User: The target is the cell wall protein PhiA from Psathyrellaceae.

Target sequence: MKPSTLLSGLIALVPSLVHGVTVPGGDTPLFYLVASGPDSAGVNFLPVRLHGGSIQSVLTGTGPIAKYYFRQGQLVALDPNYPDGTLNWRPLVNTLQTGTATCATYGQFSNVLGASTNKCASYNSFYLEANPENSQLGSRLTFNWQGGFYVCGTAKEVWYKVSSSDGPGDCTPIQLYTVPVVE

Starting minibinder: MSEEKKKEVYEKAKKVAKYYDLELSEEELQDIAELPSRGYLKIYLYQIAIERGSEEDAHKLYNLFKSIKNLFQ

Modelled complex:
Amino acid sequence: MKPSTLLSGLIALVPSLVHGVTVPGGDTPLFYLVASGPDSAGVNFLPVRLHGGSIQSVLTGTGPIAKYYFRQGQLVALDPNYPDGTLNWRPLVNTLQTGTATCATYGQFSNVLGASTNKCASYNSFYLEANPENSQLGSRLTFNWQGGFYVCGTAKEVWYKVSSSDGPGDCTPIQLYTVPVVE
Amino acid sequence: MSEEKKKEVYEKAKKVAKYYDLELSEEELQDIAELPSRGYLKIYLYQIAIERGSEEDAHKLYNLFKSIKNLFQ
Repeated sequence: MKPSTLLSGLIALVPSLVHGVTVPGGDTPLFYLVASGPDSAGVNFLPVRLHGGSIQSVLTGTGPIAKYYFRQGQLVALDPNYPDGTLNWRPLVNTLQTGTATCATYGQFSNVLGASTNKCASYNSFYLEANPENSQLGSRLTFNWQGGFYVCGTAKEVWYKVSSSDGPGDCTPIQLYTVPVVE
Repeated sequence: MSEEKKKEVYEKAKKVAKYYDLELSEEELQDIAELPSRGYLKIYLYQIAIERGSEEDAHKLYNLFKSIKNLFQ
């Protein structure tokens, strides 16, 4: 029998779960988001990356892997050139205005620097749903509407939709799971 | 997990990684063999996928996950 006692060797055997990275003012350590979905979508184990500067969220390409945290209950994305957290982007569901005082229930999972001029942009509804077996097994990112995340098109853009038939027609439902940033 | 089971996981992970041309270090293989559940396996392999930063390795790691996950609870 191996006498090894990396015991609760559990934590030591999954190094990413042992050492979180924080920035000043964060409610949580930094985390990546990793996609899970049907095999046919080809997204499993792919992280969310930044594209178009830091505006778009995509699952392919060579852009920086996005890093997130929560600050005062709001999701925050790091600017990849400011890893110390001194410049941050604000993640949102970037919906369109569909009439006087009405907004769509779908949009890109995007980022803005500062405030958006889109009055329909939604920021304050992101939450983490902890893994019910063990919170260290990664949390699922949720948005407080009755919908889900999708990957769309050959660029593998990340969208949120309440109805699967809204927005781009070439989308597949996905889930986004947190993975701790470790040093 | 019994030592016999850990050895089974280690050997299967090594074999599957070779099949997919996925480089895993001896330390990574030993870590995989010590993981207590399918959930911990998934998170561990997610972390490797992030660290390597390549879509190709992410796909290979997913194939590894699919191939060995049934050895875990």

Reply: All structures and binding changes described here are computational predictions, not experimental observations.

User: What does swapping Gln47Asn in the binder do?

Reply: It is predicted to weaken binding. Gln47, in binder helix 3, rests against target Val179, whereas Asn only grazes Val179 and Pro180, and the binder shifts. Being one carbon shorter probably leaves it too little reach. The starting design remains the current lead.

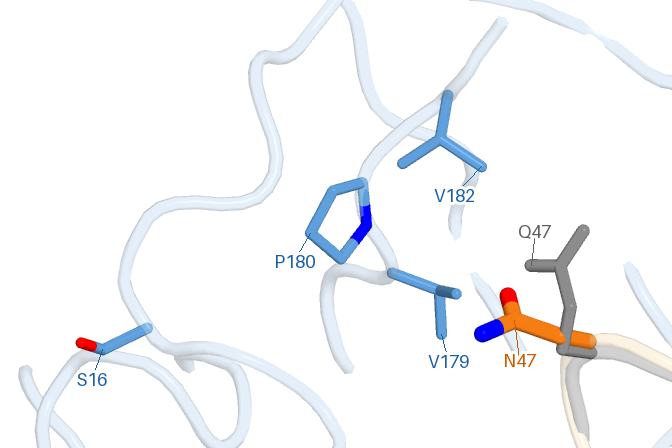
Gln47Asn near target Val179 and Pro180, with the old side chain gray, the new one orange and target residues blue. Dashes in these pictures mark polar contacts in a single prediction; the text follows the consensus of the predictions, so the two can differ.

User: What about Glu34Ile, Leu35Ile and Gly39Val together?

Reply: This candidate underperforms in silico. Binder positions 34 and 35 make no lasting contact either way. Gly39 only brushes target Leu137, while Val39 presses against Asn134, Gln136 and Leu137. However, the binder moves, and its Tyr40 and Gln47 lose a hydrogen bond to target Asn134 and packing against Val179, respectively. The added bulk may displace helix 3.

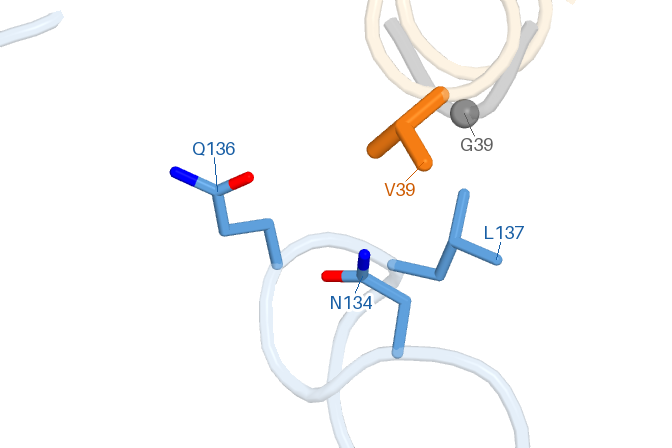
Gly39Val beside target Asn134, Gln136 and Leu137.

User: How does Ala58Trp fare?

Reply: Predicted affinity decreases sharply. Ala58, in binder helix 4, sits against target Phe45, and with Trp the binder cannot be placed reliably. The large indole probably overfills a space suited to a methyl group.

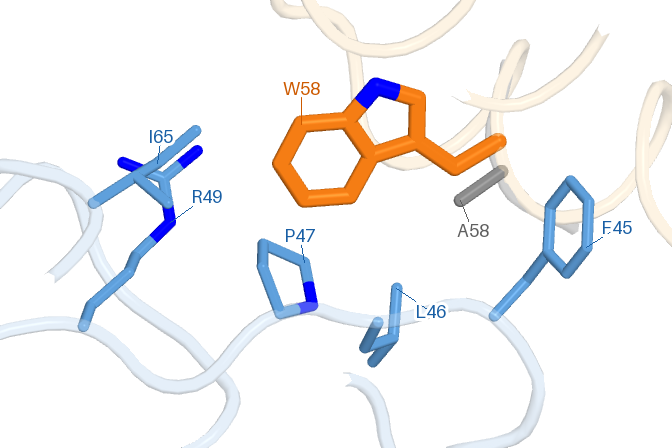
Ala58Trp with target Phe45, Leu46 and Pro47.

User: And Tyr40Arg?

Reply: It is predicted to bind better and becomes the current lead. Like Tyr, Arg at this helix 3 position hydrogen-bonds to target Asn134 and lies against Leu137, though contact with Leu10 goes. The binder shifts, moving its Ile50 from target Pro47 to Val179. A flexible hydrogen-bond donor may allow better seating, but the contacts offer no clear cause.

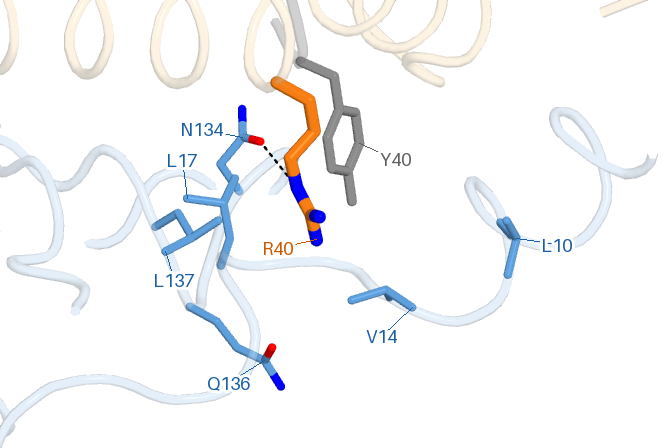
Tyr40Arg among target Leu10, Asn134 and Leu137.

User: What happens on adding Tyr46Lys?

Reply: Predicted affinity increases, so the current lead now carries Arg40 and Lys46. From helix 3, Lys touches the same target residues as Tyr: Val34, Phe45 and Val179. Binder Ile50 also regains target Pro47 as the pose adjusts. Lysine's slim hydrocarbon stem may cover this hydrophobic patch with less crowding than a ring.

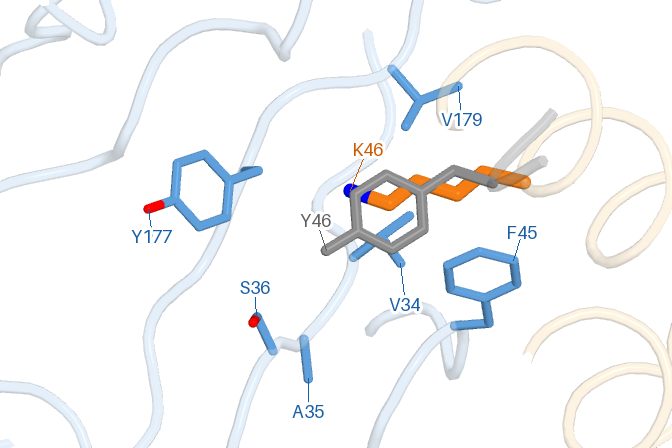
Tyr46Lys with target Val34, Phe45 and Val179.

User: How about Glu27Asp, Arg40Gln and Ile50Thr?

Reply: The combination is predicted to bind worse and is dropped. Binder position 27 stays off the interface. Arg40 by now only grazes target Gln136, and Gln40 merely brushes Gly9, Leu10 and Leu137. Thr50 keeps target Tyr32 and Pro47 but trades Val179 for Ile65. A hydroxyl in those nonpolar surroundings could be costly, though that swap is not isolated.

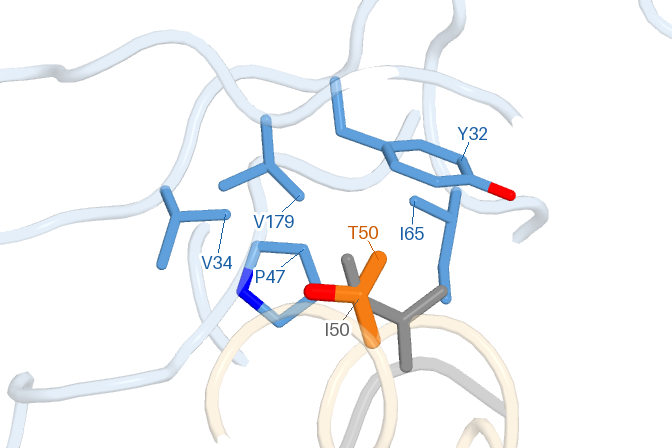
Ile50Thr among target Tyr32, Pro47, Ile65 and Val179.

User: What does Glu3Asp do?

Reply: Predicted affinity is essentially unchanged, and the swap is not kept. Neither acidic side chain, in binder helix 1, holds a contact with the target.

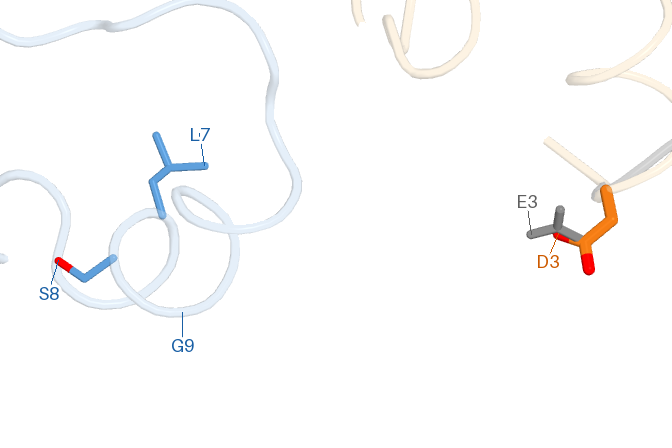
Glu3Asp with target Leu7, Ser8 and Gly9.

User: And Glu27Gln?

Reply: It performs on a par with the current lead in silico, so Glu stays. This helix 2 position has no persistent target partner with either residue, which probably makes its charge unimportant.

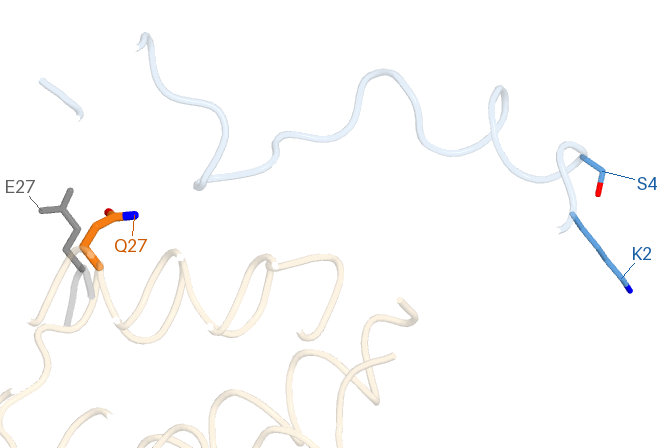
Glu27Gln with target Lys2 and Ser4.

User: What comes of Glu34Gln, Leu45Ile and Ile50Pro?

Reply: They are predicted to weaken binding greatly, and no dependable complex emerges. In the current lead, Glu34 is off the interface, Leu45 meets target Phe45, and Ile50 meets target Tyr32, Pro47 and Val179. Proline lacks a backbone NH and may disrupt helix 3, although altered branching at binder position 45 could contribute.

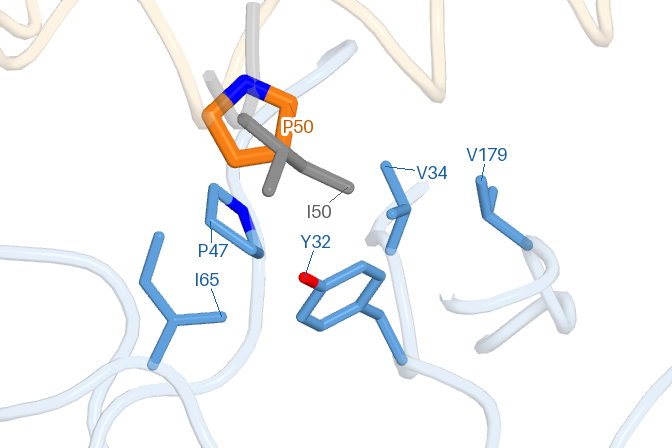
Ile50Pro laid onto the earlier design's pose, near target Tyr32, Pro47 and Val179.

User: What about Pro36Met, Leu61His and Phe65Met?

Reply: This candidate underperforms badly in silico. Binder loop position 36 makes no stable contact before or after. Leu61 and Phe65, in helix 4, both lean on target Phe45, but neither replacement engages the target, and the binder docks differently. Lost hydrophobic packing around that ring is a likely cause.

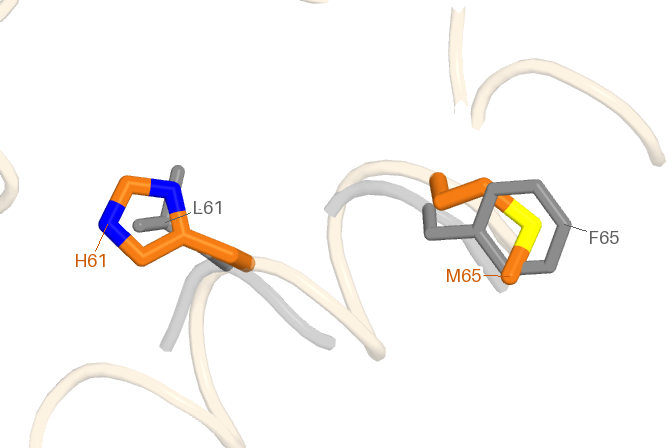
Leu61His and Phe65Met, with the old binder laid onto the new pose and no target residue close enough to draw.

User: How do Met1Asn, Glu3Thr and Ala58Met fare?

Reply: The candidate is predicted to bind far worse, with no trustworthy placement. Binder Met1 and Glu3 have no firm contacts to lose, so suspicion falls on replacing Ala58 beside target Phe45. As with Trp, the larger side chain may not fit.

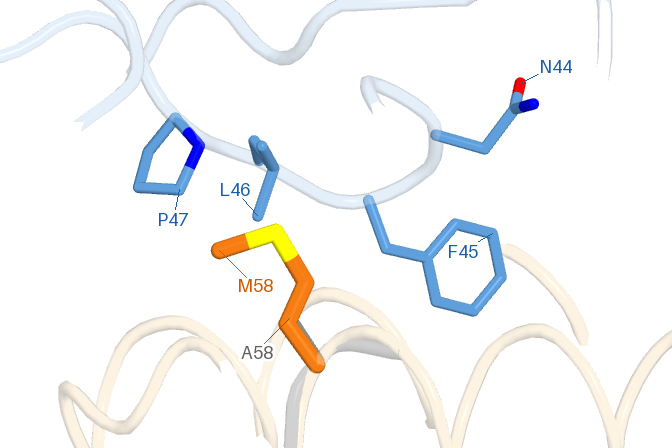
Ala58Met laid onto the earlier design's pose, near target Phe45 and Leu46.

User: And Ser2Ile, Gly53Glu and Lys66Arg?

Reply: Predicted affinity stays about level, and none is kept. Binder position 2 remains out of contact. The backbone of loop residue Gly53 hydrogen-bonds to target Arg49, whereas Glu only skims Arg49 and Ile65. In helix 4, Arg66 preserves the salt bridge to target Asp39, suggesting that either positive side chain serves.

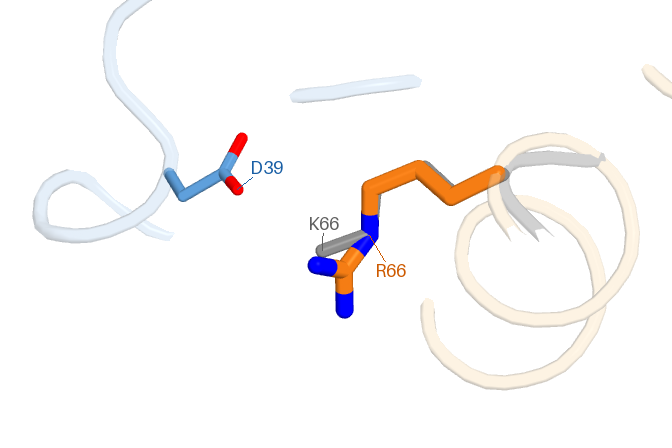
Lys66Arg beside target Asp39.

User: What is the effect of Arg40Gln, Lys42Asn and Ile43Arg?

Reply: These helix 3 swaps roughly match the current lead in silico and are set aside. Gln40, like Arg, only grazes target Gln136. Asn42 keeps target Phe45 and adds Leu137. Arg43 settles against target Pro180, replacing Ile's glancing contacts around Leu137 and Val179. This stretch seems to tolerate polar residues, though gains and losses might cancel.

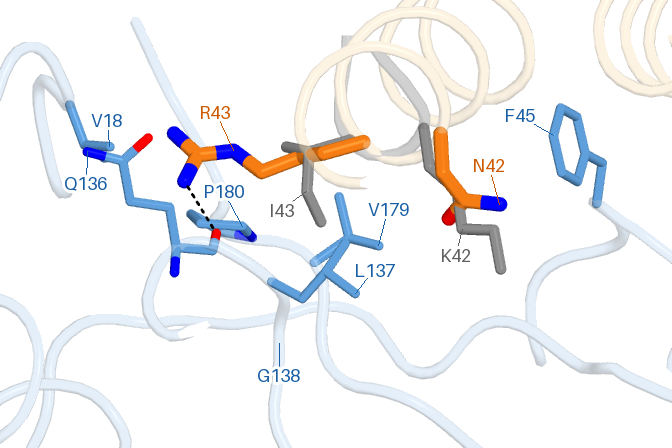
Ile43Arg and Lys42Asn with target Phe45, Leu137 and Pro180.

User: What about Arg40Tyr, Ile50Val and Glu51Lys?

Reply: Together they are predicted to strengthen binding, and all enter the current lead. Where Arg only brushes target Gln136, the restored Tyr40 hydrogen-bonds to it and lies against both it and Val14. The smaller Val50 retains target Tyr32 and Pro47 and exchanges Val179 for Ile65, as Thr does, but without a hydroxyl. Lys51 lightly touches target Glu183, a possible charge attraction, whereas Glu51 has no regular partner.

No single swap can be credited. Tyr40 now has different partners than at the start, so the preference there may depend on the pose.

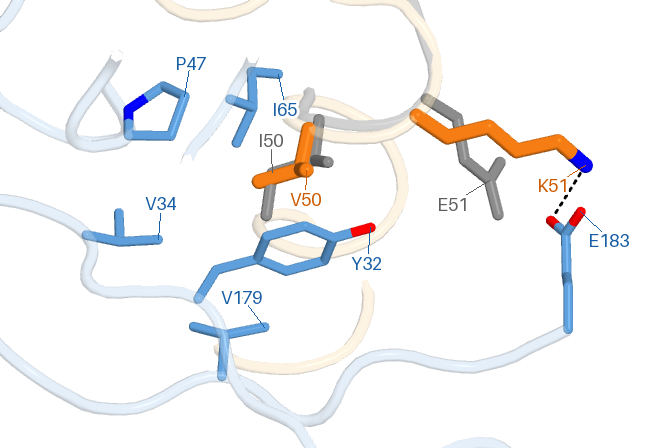
Ile50Val and Glu51Lys with target Tyr32, Pro47, Ile65 and Glu183.

User: How do Glu27Tyr, Tyr40Leu and Ile43Tyr do?

Reply: Predicted affinity decreases steeply, and the binding position becomes uncertain. Binder Glu27 has no contact to lose, but Leu40 cannot reproduce Tyr's hydrogen bond to target Gln136, and a ring may be too bulky where Ile43 meets target Leu137. Either could contribute.

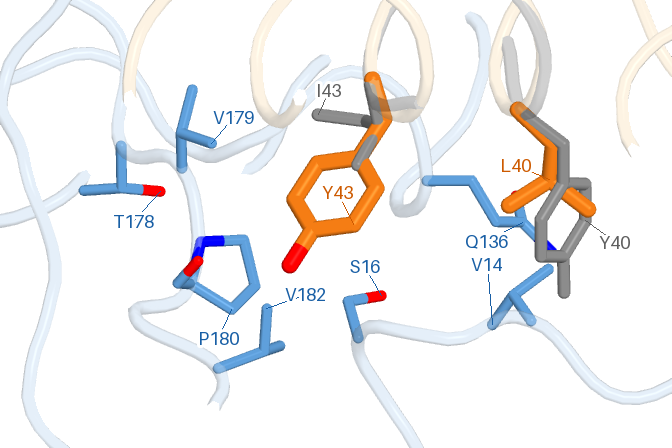
Ile43Tyr and Tyr40Leu laid onto the earlier design's pose, near target Val14, Gln136 and Val179.

User: And Gln30Glu, Val50Arg and Leu61Lys?

Reply: This candidate is predicted to bind much worse and has no reliable docking. Binder Gln30 lies off the interface, but Val50 nestles among target Tyr32, Pro47 and Ile65, and Leu61 touches target Phe45. Burying long, charged side chains at those hydrophobic sites is probably costly.

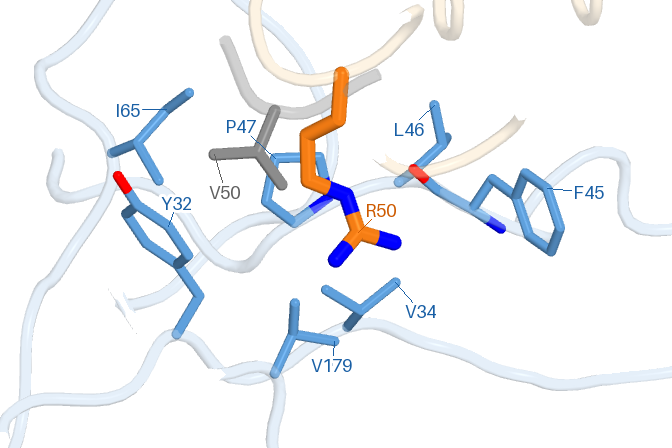
Val50Arg laid onto the earlier design's pose, among target Tyr32, Pro47 and Ile65.

User: What does Glu55Val do?

Reply: It is predicted to bind about equally well, and Glu stays. In helix 4, Val keeps the packing against target Leu46 but loses the hydrogen bond to Thr60. That bond may add little, or the more hydrophobic contact may compensate.

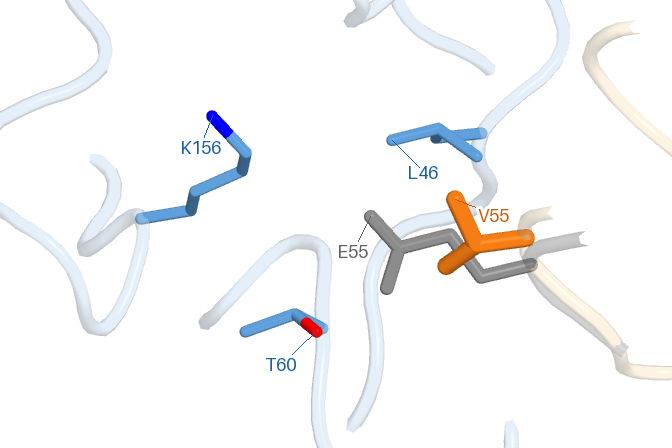
Glu55Val near target Leu46, Thr60 and Lys156.

User: How about Glu27Asp, Lys42Phe and His59Gln?

Reply: The candidate underperforms the current lead in silico and is dropped. Binder position 27 remains uninvolved. Phe42 keeps target Phe45 and adds Leu137, and binder Ala49 also reaches Phe45. However, His59 in helix 4 fits against target Gly42 and Leu46, while Gln only grazes Gly42, and binder Tyr40 loses target Val14. These losses may outweigh the new packing.

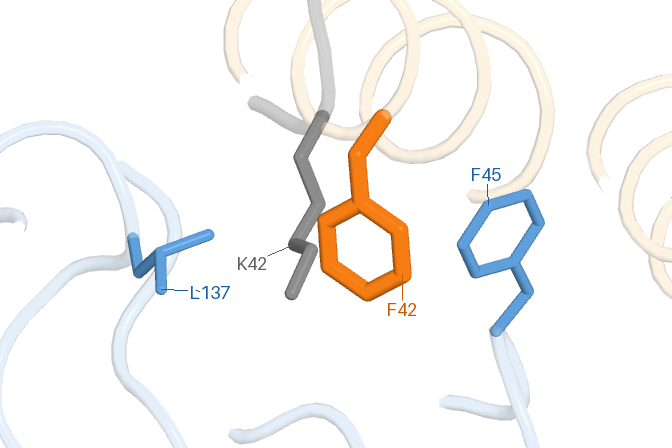
Lys42Phe beside target Phe45 and Leu137.

User: Which design is best overall, and what does this target want from a binder?

Reply: The best carries Tyr46Lys, Ile50Val and Glu51Lys, with position 40 back at Tyr. It is predicted to bind far better than the start, through a confidently modelled interface.

Final sequence: MSEEKKKEVYEKAKKVAKYYDLELSEEELQDIAELPSRGYLKIYLKQIAVKRGSEEDAHKLYNLFKSIKNLFQ

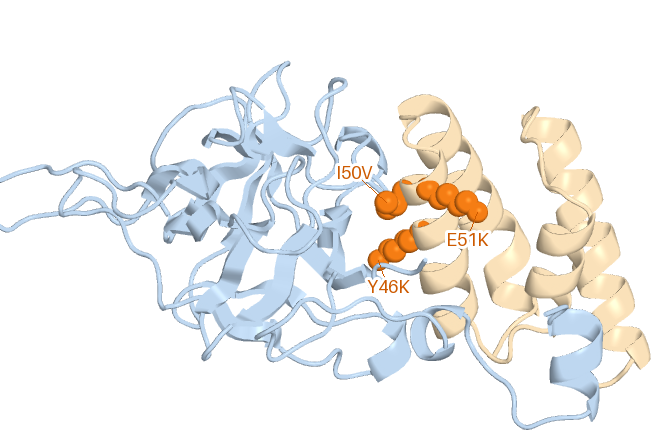
The whole final complex, with the target pale blue, the binder pale orange and side chains that differ from the start as orange spheres.

The predictions favor surrounding target Phe45 with nonpolar surface from binder helices 3 and 4: Leu45, Ala58, Leu61, Tyr62, Phe65 and the stems of Lys42 and Lys46. They favor a small residue at binder position 58, Lys over Tyr at 46, and a compact hydrophobic residue at 50, facing target Tyr32, Pro47 and Ile65.

Around that core, binder Gln47 is preferred to the shorter Asn, and in the best design it reaches target Val179, Val182 and the Pro180 backbone. Binder Tyr40 hydrogen-bonds to target Gln136, and binder His59 covers target Gly42 and Leu46. Target Asp39 takes a hydrogen bond from binder Tyr62 and a salt bridge from position 66, where Lys or Arg appears to serve. Binder position 55 accepts Glu or Val, and conservative swaps at 3 and 27 change little.

The predictions argue against bulk at binder position 58. With less certainty, because the swaps come in groups, they also disfavor proline, polar or charged residues at 50 and replacing the hydrophobic pair Leu61 and Phe65.